An arginine projecting from a helix marks this site on the target, a YlxR family protein from Mycoplasmatota. In the starting antibody Fv, adjacent heavy-chain aspartates meet it, while other loops reach across a largely basic surface with patches of nonpolar side chains.

Target: MKIYKRRCIIAREQFPVNELIRFVMTQNKEIKIDFLNSKTRIHGRGAYVENKEDKIRQVLDKKLLNRAFKTNIDKAVYQQLSAEMELEWQKKKKENQI

Starting design: VH: QVQLVQSGAEVKKPGSSVKVSCKASGGSLDDYIISWVRQAPGQGLEYLGYIVPIVDLTRYNQKFKGRVTITADKSTSTAYMELSSLRSEDTAVYYCARRDFILLFDDDSEYWGQGTMVTVSS VL: DVVMTQSPLSLPVTLGQPASISCRSSQSLLDDEGNTYLYWFQQRPGQSPRRLIYKVSNRDSGVPDRFSGSGSGTDFTLKISRVEAEDVGVYYCMQRLEFPPTFGQGTKLEIK

Modelled complex:
């Protein structure tokens, strides 16, 4: 099975998609997280980031999605995205304890 | 008009370290990726690594693993490259280069500093 | 690392005549999104490198239109339609698909 690659918006280098997450701006201007671990994809403009806690925290804390999507994204949206990432990281920690 | 100004030439002994500076004028370091490339006398170009200052992300060519450290000081708009455990084969001109950071669908611009000669000799 | 091979390594050219430089990569420089990460640099005597061409065929701002790039996959060409005295220097191809970026060995262009 071939794993396709995408460029991380921070490093501007290719990574296999299983090492990335994708932030998506939909046609309705909603911002969603696509974890790239299923065959179903969220439709919209994508921005790829290395799936590392420190990288993702920096993207959200420094509002880099504003630059990636060329739009002003509300603080409340960033807070929601941060909360969603924290839940995902906690879910992963529980799975590793099995 | 010069946009990247590097520190002056250095003569070093084997086993020592050198730290080259690269001052960006006319912009914030948060707008750039700063790369370091060297050129030994009469030789081609060799990539050392880069920093993305806004997120303090670094990446190094594994050829130099453990010897190269790239940093940035946003308050002075200056990037640094430090090469440790110098050998005679590290004698080269060291360049910094900047690329525009993050326009998802656009290519970056690229500009190079004037270079810094580092000579390693006994 | 991706190996970049240039030819010729030395290129004497009569002033006003065309010049052509070839670059071959050890693997395709095409990404999964259709971009090809091949770049051309010029280094005039005593100067820093200057990027001329990005992504195969796009000239940087301020680069004369006598410079053109072409190619795909693993085979690329830089052409100068009419060589001028200011074109003397060393030309490098470079890839940015795989880290670390790597350069060709250079082609020294001289006026004969």
């Amino acid at each position: 099975m071939k794993i396709y690659k995408r460029r991380c918006i921070i490093a501007r280098e290719q990574f296999p998609v299983n090492e990335l997450i994708r932030f998506v701006m939909t046609q309705n201007k909603e911002i969603k997280i696509d974890f790239l671990n299923s065959k179903t994809r969220i439709h919209g403009r994508g921005a790829y980031v290395e799936n590392k806690e420190d990288k993702i925290r920096q993207v959200l804390d420094k509002k880099l999605l504003n630059r990636a999507f060329k739009t002003n994204i509300d603080k409340a949206v960033y807070q929601q995205l941060s909360a969603e990432m924290e839940l995902e990281w906690q879910k992963k920690k529980k799975e590793n304890q099995i | 008009q010069v946009q990247l100004v590097q520190s002056g030439a250095e003569v070093k002994k084997p086993g020592s370290s050198v730290k080259v500076s690269c001052k960006a004028s006319g912009g914030s370091l948060d707008d750039y990726i700063i790369s370091w490339v060297r050129q030994a006398p009469g030789q081609g170009l060799e990539y050392l690594g880069y920093i993305v200052p806004i997120v303090d992300l670094t990446r190094y060519n594994q050829k130099f693993k453990g010897r190269v450290t790239i940093t940035a000081d946003k308050s002075t708009s200056t990037a640094y490259m430090e090469l440790s455990s110098l050998r005679s084969e590290d004698t080269a001109v060291y360049y910094c280069a900047r690329r525009d950071f993050i326009l998802l669908f656009d290519d970056d611009s690229e500009y190079w500093g004037q270079g810094t000669m580092v000579t390693v000799s006994s | 690392d991706v190996v970049m091979t240039q030819s010729p390594l030395s290129l004497p050219v009569t002033l006003g005549q065309p010049a052509s430089i070839s670059c071959r990569s050890s693997q395709s420089l095409l990404d999964d999104e259709g971009n090809t990460y091949l770049y051309w640099f010029q280094q005039r005597p005593g100067q820093s490198p200057r990027r001329l061409i990005y992504k195969v065929s796009n000239r940087d701002s301020g680069v004369p239109d006598r410079f053109s790039g072409s190619g795909s996959g693993t085979d690329f060409t830089l052409k100068i339609s009419r060589v001028e005295a200011e074109d003397v220097g060393v030309y490098y191809c470079m890839q940015r698909l795989e880290f670390p970026p790597t350069f060709g060995q250079g082609t020294k262009l001289e006026i004969k």

All structures and changes in binding described here are computed, not measured. Binder residues carry H: or L: for the heavy or light chain, target residues carry no prefix, and numbering runs sequentially along each chain. Each trial modifies the best design so far, called the working design.

## Trial 1: L:Tyr37

The swap is L:tyrosine 37 to tryptophan, in CDR-L1, where the tyrosine lies against Arg7 and hydrogen-bonds to it. It yields a tighter predicted binder and is kept. The tryptophan retains the contact without the hydrogen bond, and its broader ring probably offers the arginine a better stacking surface.

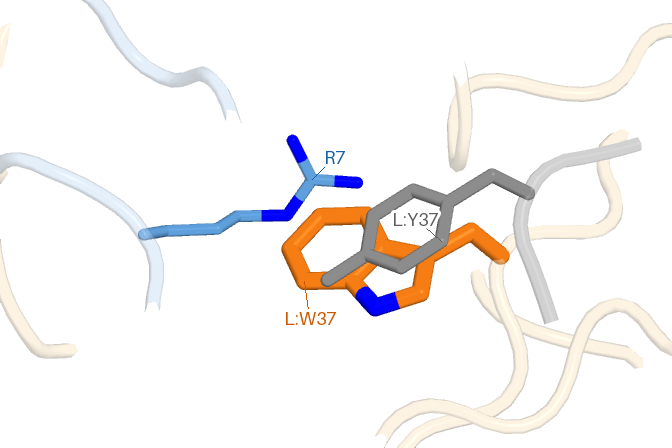
L:tyrosine 37 to tryptophan beside Arg7, with the old side chain gray, the new one orange and the target blue. Only one of the repeated predictions is pictured each time, with dashes for its possible hydrogen bonds; the description keeps to bonds found in a majority of the models.

## Trial 2: L:Leu97

In CDR-L3, L:leucine 97 to glutamine changes a residue whose backbone hydrogen-bonds to Arg7. The variant matches the working design in predicted binding and is not kept. Glutamine also hydrogen-bonds to Arg7, apparently an even exchange.

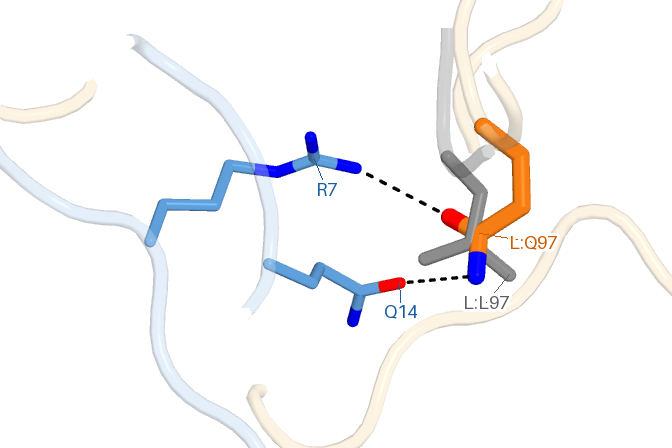
L:leucine 97 to glutamine, with Arg7 and Gln14.

## Trial 3: H:Val52 and H:Val55

H:valine 52 to tryptophan accompanies H:valine 55 to alanine in CDR-H2. H:Val52 grazes Ile10, while H:Val55 rests against Ile10 and Gln58 and bonds to Gln58 through its backbone. The prediction is a large impairment. The variant cannot be placed reliably on the target, so no contacts explain the loss.

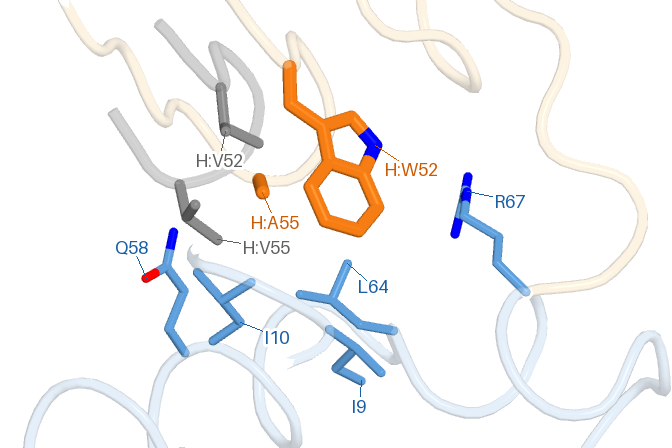
H:valine 52 to tryptophan and H:valine 55 to alanine, with Ile10, Gln58 and Leu64.

## Trial 4: H:Leu57 and L:Arg96

The swaps are H:leucine 57 to tyrosine and L:arginine 96 to glutamate. The leucine contacts Ala11 and Lys55, and the arginine only brushes Arg7. For predicted binding, the pair is beneficial, and both are kept. The tyrosine holds the same partners, while the glutamate forms a salt bridge with Arg12 and a backbone hydrogen bond to Arg7. Charge reversal plausibly suits these arginines, though neither swap is tested alone.

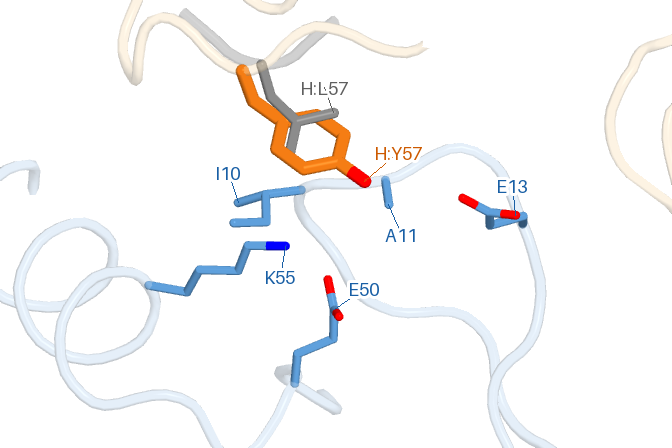
H:leucine 57 to tyrosine, with Ile10, Ala11 and Lys55.

## Trial 5: H:Arg99 and L:Glu33

H:arginine 99 to tyrosine replaces a positive residue lying against Arg12, and L:glutamate 33 to aspartate shortens the salt-bridge partner of Arg6. Together they yield a binder predicted to equal the working design, which stands. The tyrosine still meets Arg12, and the aspartate keeps the bridge. The contacts do not explain why removing a like charge brings no gain.

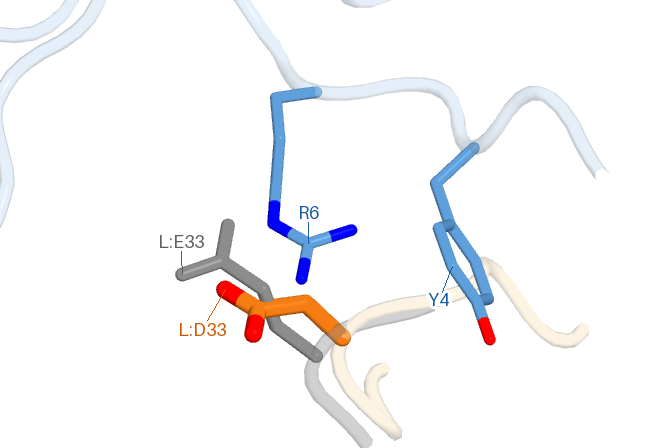
L:glutamate 33 to aspartate, with Tyr4 and Arg6.

## Trial 6: L:Glu33 and L:Leu97

L:glutamate 33 to glutamine neutralizes the partner of Arg6, and L:leucine 97 to tyrosine enlarges a residue touching Arg7 and Gln14. This variant matches the working design in modelled binding and is set aside. The Arg6 salt bridge disappears, and the tyrosine adds a backbone hydrogen bond to Gln14. Either both changes matter little or they cancel.

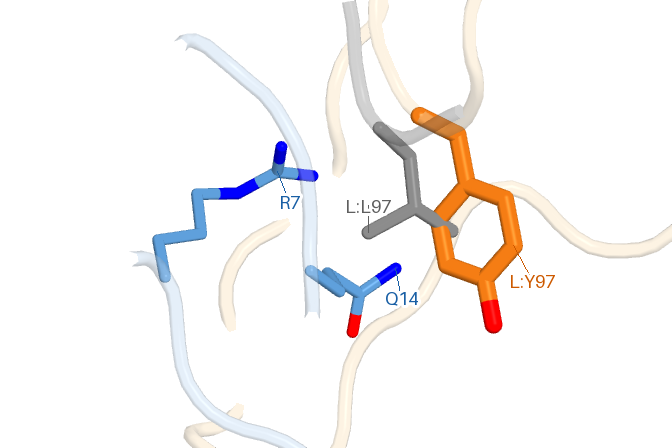
L:leucine 97 to tyrosine, with Arg7 and Gln14.

## Trial 7: H:Tyr57 and L:Leu97

H:tyrosine 57 to aspartate comes with L:leucine 97 to serine. The tyrosine covers Ala11 and Lys55, and the leucine meets Arg7 and Gln14. The expected result is a severe impairment. Aspartate gains a salt bridge with Lys55 but leaves Ala11, while serine scarcely reaches Gln14. The new charge pair apparently cannot repay the contact lost across both positions.

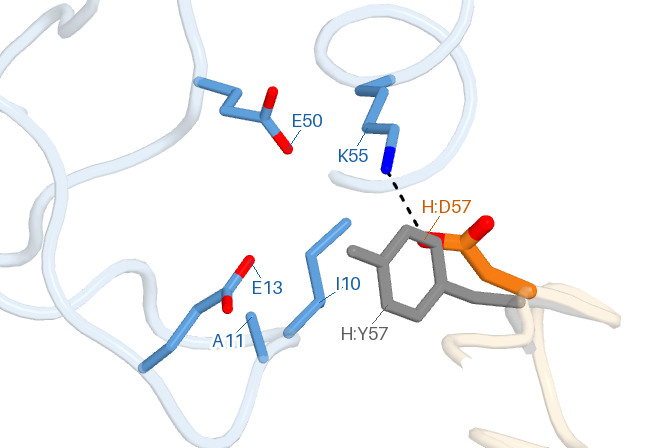
H:tyrosine 57 to aspartate, with Ala11 and Lys55.

## Trial 8: H:Tyr50 and L:Asp32

The swaps are H:tyrosine 50 to valine and L:aspartate 32 to glutamate. The tyrosine lies along Arg12 and bonds to its backbone, while the aspartate touches Tyr4 and bonds to the Lys5 backbone. For predicted binding, the pair is strongly detrimental. Valine makes no lasting contact, whereas glutamate keeps its partners and adds a salt bridge with Arg6. The missing ring is the likelier cause, though it is not isolated.

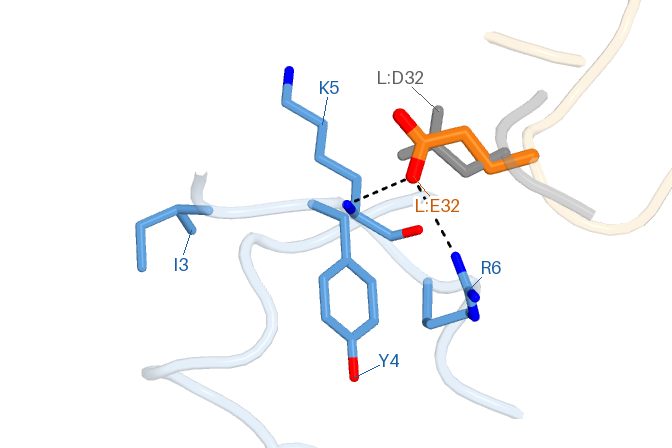
L:aspartate 32 to glutamate, with Tyr4, Lys5 and Arg6.

## Trial 9: H:Leu103 and L:Leu97

H:leucine 103 to isoleucine alters a CDR-H3 residue that skims Arg12, and L:leucine 97 to isoleucine alters the neighbor of Arg7 and Gln14. They yield an equivalent predicted binder and are not kept. H:Ile103 has no stable partner, and L:Ile97 bonds to Arg7 and Gln14 through its backbone, suggesting that neither leucine side chain contributes much.

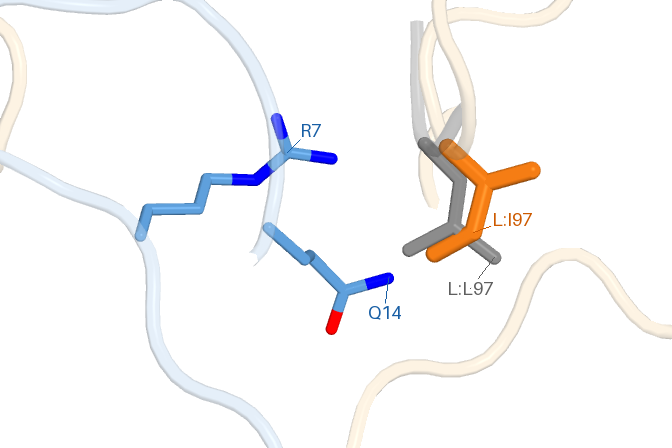
L:leucine 97 to isoleucine, with Arg7 and Gln14.

## Trial 10: H:Ile54 and H:Leu103

H:isoleucine 54 to glycine is paired with H:leucine 103 to valine. The isoleucine sits against Lys62 and Leu64, and the leucine skims Arg12. The variant falls far below the working design in predicted binding. Glycine offers only a backbone hydrogen bond to Lys62, while valine settles against Arg12. Lost nonpolar cover on the helix is a plausible, unconfirmed cause.

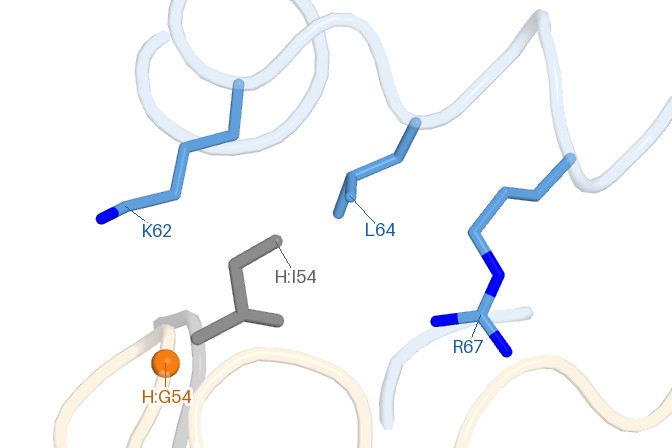
H:isoleucine 54 to glycine, with Lys62, Leu64 and Arg67.

## Trial 11: H:Phe101 and H:Leu103

The swaps are H:phenylalanine 101 to tyrosine and H:leucine 103 to tryptophan. The phenylalanine contacts Ile10, Leu64 and Arg67, and the leucine skims Arg12. The prediction is an improvement, and both are kept. The tyrosine hydroxyl bonds to the Ile9 backbone, and its own backbone bonds to Arg67. The tryptophan lies against Arg67 and Lys70, and H:Leu104 gains contact with Arg67. Together they appear to seat CDR-H3 more fully around that arginine.

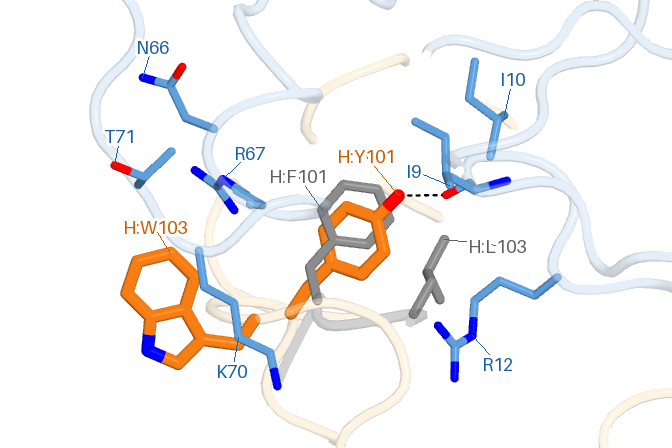
H:phenylalanine 101 to tyrosine and H:leucine 103 to tryptophan, with Ile9, Arg67 and Lys70.

## Trial 12: H:Val55

H:valine 55 to glutamine changes the residue nestled against Ile10 and Gln58. For computed binding, it is strongly detrimental. Glutamine keeps both neighbors and reaches Leu64, but the backbone hydrogen bond to Gln58 is lost. A long polar side chain probably fits this compact, partly nonpolar spot poorly.

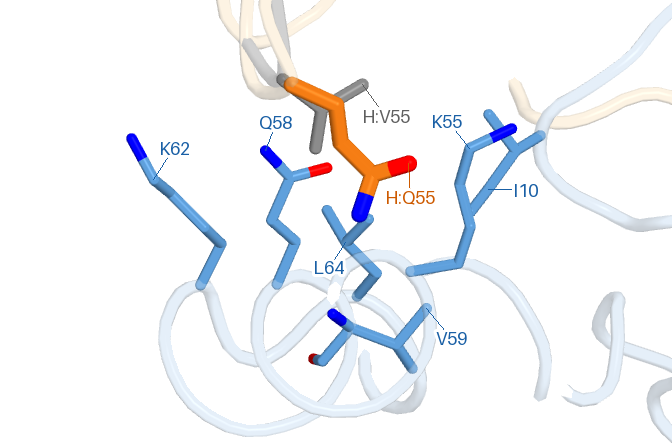
H:valine 55 to glutamine, with Ile10, Gln58 and Leu64.

## Trial 13: L:Glu33 and L:Trp37

L:glutamate 33 to aspartate and L:tryptophan 37 to leucine change the residues resting on Arg6 and Arg7, respectively. They yield a much looser predicted binder. Aspartate forms a salt bridge with Arg6, but leucine hardly reaches Arg7. Since the aspartate is tolerated in trial 5, loss of the aromatic face is the likelier explanation.

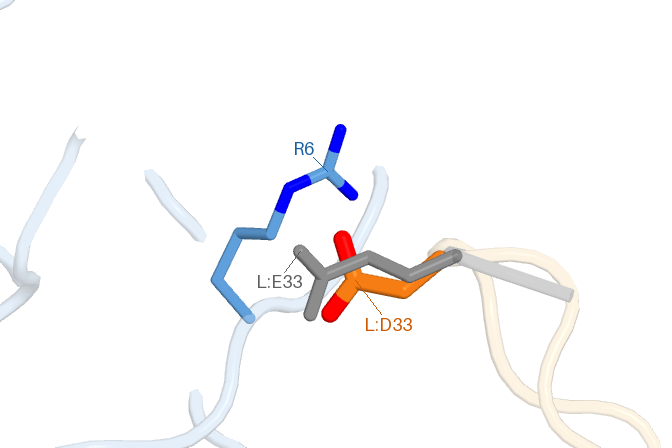
L:glutamate 33 to aspartate, with Arg6.

## Trial 14: H:Tyr101

H:tyrosine 101 to isoleucine replaces the residue hydrogen-bonded to Ile9 and Arg67. The variant underperforms the working design in predicted binding. Isoleucine touches Arg67 but makes neither bond, and H:Trp103 leaves Arg67 and Lys70. The tyrosine therefore seems to help position the surrounding loop.

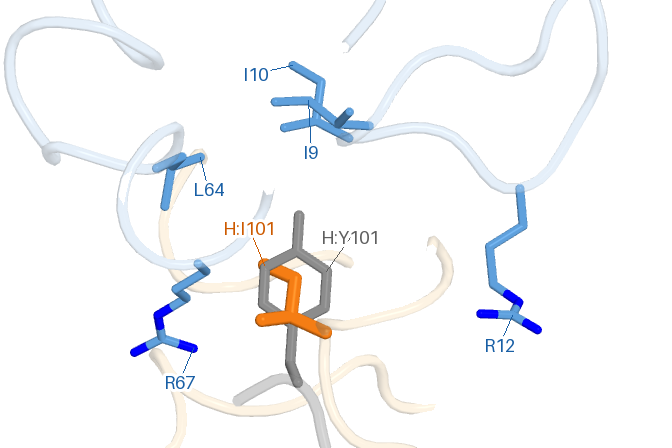
H:tyrosine 101 to isoleucine, with Ile9, Ile10 and Arg67.

## Trial 15: H:Phe105

H:phenylalanine 105 to glutamate puts an acid where a ring contacts Ile9. The expected result is an impairment. Glutamate trades Ile9 for a salt bridge with Arg45, while H:Tyr101 loses its bond to Arg67 and H:Trp103 leaves Lys70. The nonpolar contact probably supports the loop better than the charge pair does.

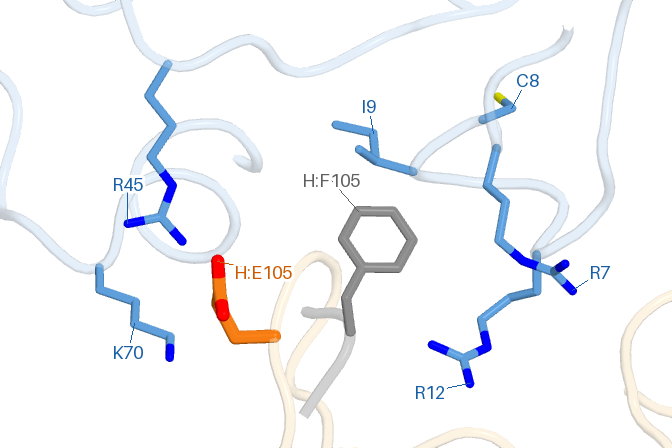
H:phenylalanine 105 to glutamate, with Ile9, Arg45 and Lys70.

## Trial 16: H:Val55 and L:Leu97

H:valine 55 to isoleucine, beside Ile10 and Gln58, accompanies L:leucine 97 to tyrosine, beside Gln14. For predicted binding, the pair is strongly detrimental. Local contacts persist and the tyrosine adds backbone hydrogen bonds, yet CDR-H3 loses contacts with Arg67 and Lys70. Because the tyrosine is tolerated in trial 6, the bulkier H:Ile55 may shift the heavy chain, though the swaps are not separated here.

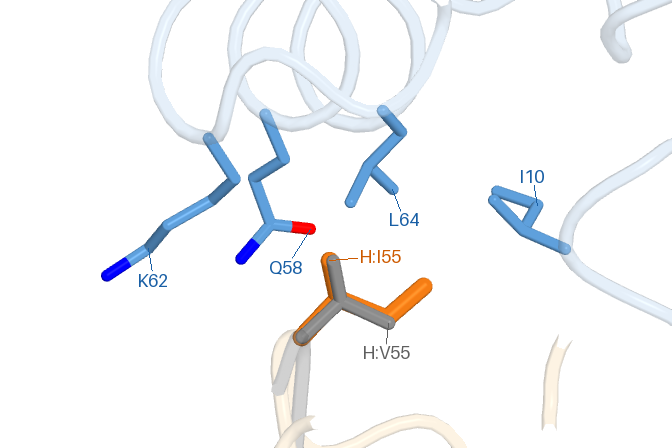
H:valine 55 to isoleucine, with Ile10, Gln58 and Leu64.

## Trial 17: H:Leu104 and L:Asp32

The swaps are H:leucine 104 to aspartate and L:aspartate 32 to phenylalanine. The leucine contacts Ile9, Arg67 and Ala68 and shares a backbone hydrogen bond with Arg67, while L:Asp32 meets Tyr4 and the Lys5 backbone. They yield a far looser predicted binder. H:Asp104 merely grazes Arg45, and L:Phe32 touches Lys2, Tyr4 and Lys5 without the hydrogen bond. H:Trp103 also loses its partners, suggesting that CDR-H3 is unseated, although either swap may contribute.

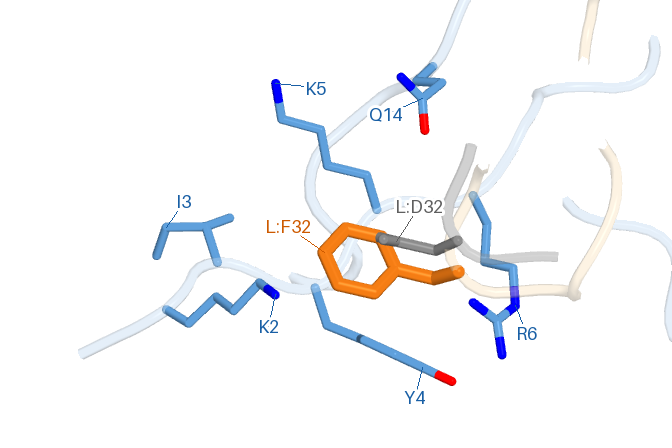
L:aspartate 32 to phenylalanine, with Lys2, Tyr4 and Lys5.

## Trial 18: H:Tyr50 and H:Tyr57

H:tyrosine 50 to phenylalanine comes with H:tyrosine 57 to valine. H:Tyr50 now bonds to the Ala11 backbone, and H:Tyr57 covers Ile10, Ala11 and Lys55. The variant greatly underperforms the working design in modelled binding. Phenylalanine rests on Arg12 with no hydroxyl to bond, and valine only grazes the former partners. Both losses plausibly matter.

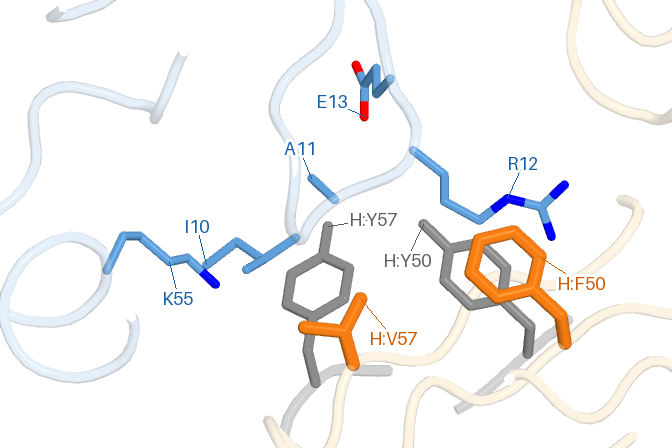
H:tyrosine 50 to phenylalanine and H:tyrosine 57 to valine, with Ile10, Ala11, Arg12 and Lys55.

## The resulting design

The best design comes from trial 11 and carries H:Tyr57, H:Tyr101, H:Trp103, L:Trp37 and L:Glu96. It is predicted to bind far better than the starting design, and its interface is modelled with confidence.

Final design: VH: QVQLVQSGAEVKKPGSSVKVSCKASGGSLDDYIISWVRQAPGQGLEYLGYIVPIVDYTRYNQKFKGRVTITADKSTSTAYMELSSLRSEDTAVYYCARRDYIWLFDDDSEYWGQGTMVTVSS VL: DVVMTQSPLSLPVTLGQPASISCRSSQSLLDDEGNTWLYWFQQRPGQSPRRLIYKVSNRDSGVPDRFSGSGSGTDFTLKISRVEAEDVGVYYCMQELEFPPTFGQGTKLEIK

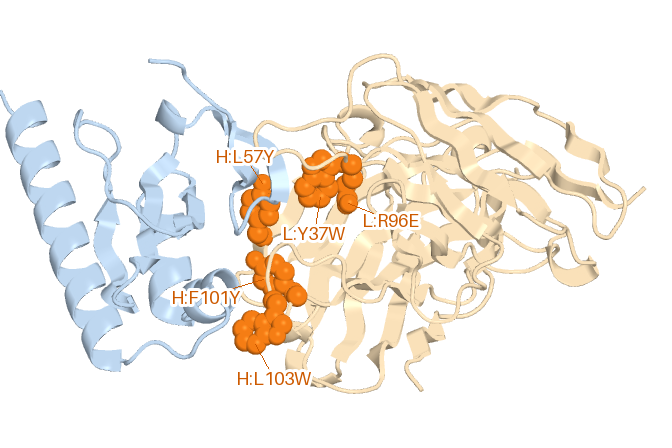
The final complex, with the target pale blue, the binder pale orange and the side chains that differ from the start as orange spheres.

## What the target wants

The predictions favor aromatic rings against this target's basic side chains: L:Trp37 on Arg7 and, with support only from paired swaps, H:Tyr57 on Lys55 and H:Trp103 on Arg67 and Lys70. They favor tyrosine hydroxyls that reach the target backbone, from H:Tyr101 to Ile9 and probably from H:Tyr50 to Ala11. Nonpolar residues appear to carry much of the rest, with H:Ile54 and a closely fitted H:Val55 around Leu64 and Ile10, and H:Leu104 and H:Phe105 on Ile9. L:Glu33 and L:Leu97 tolerate several replacements.

An acid appears useful where it replaces a positive charge near the arginines, as L:Glu96 does. The predictions disfavor acids in place of well-seated rings or nonpolar side chains, even when a salt bridge forms. They also argue against resizing H:Val55 or shrinking the residues that cover the site.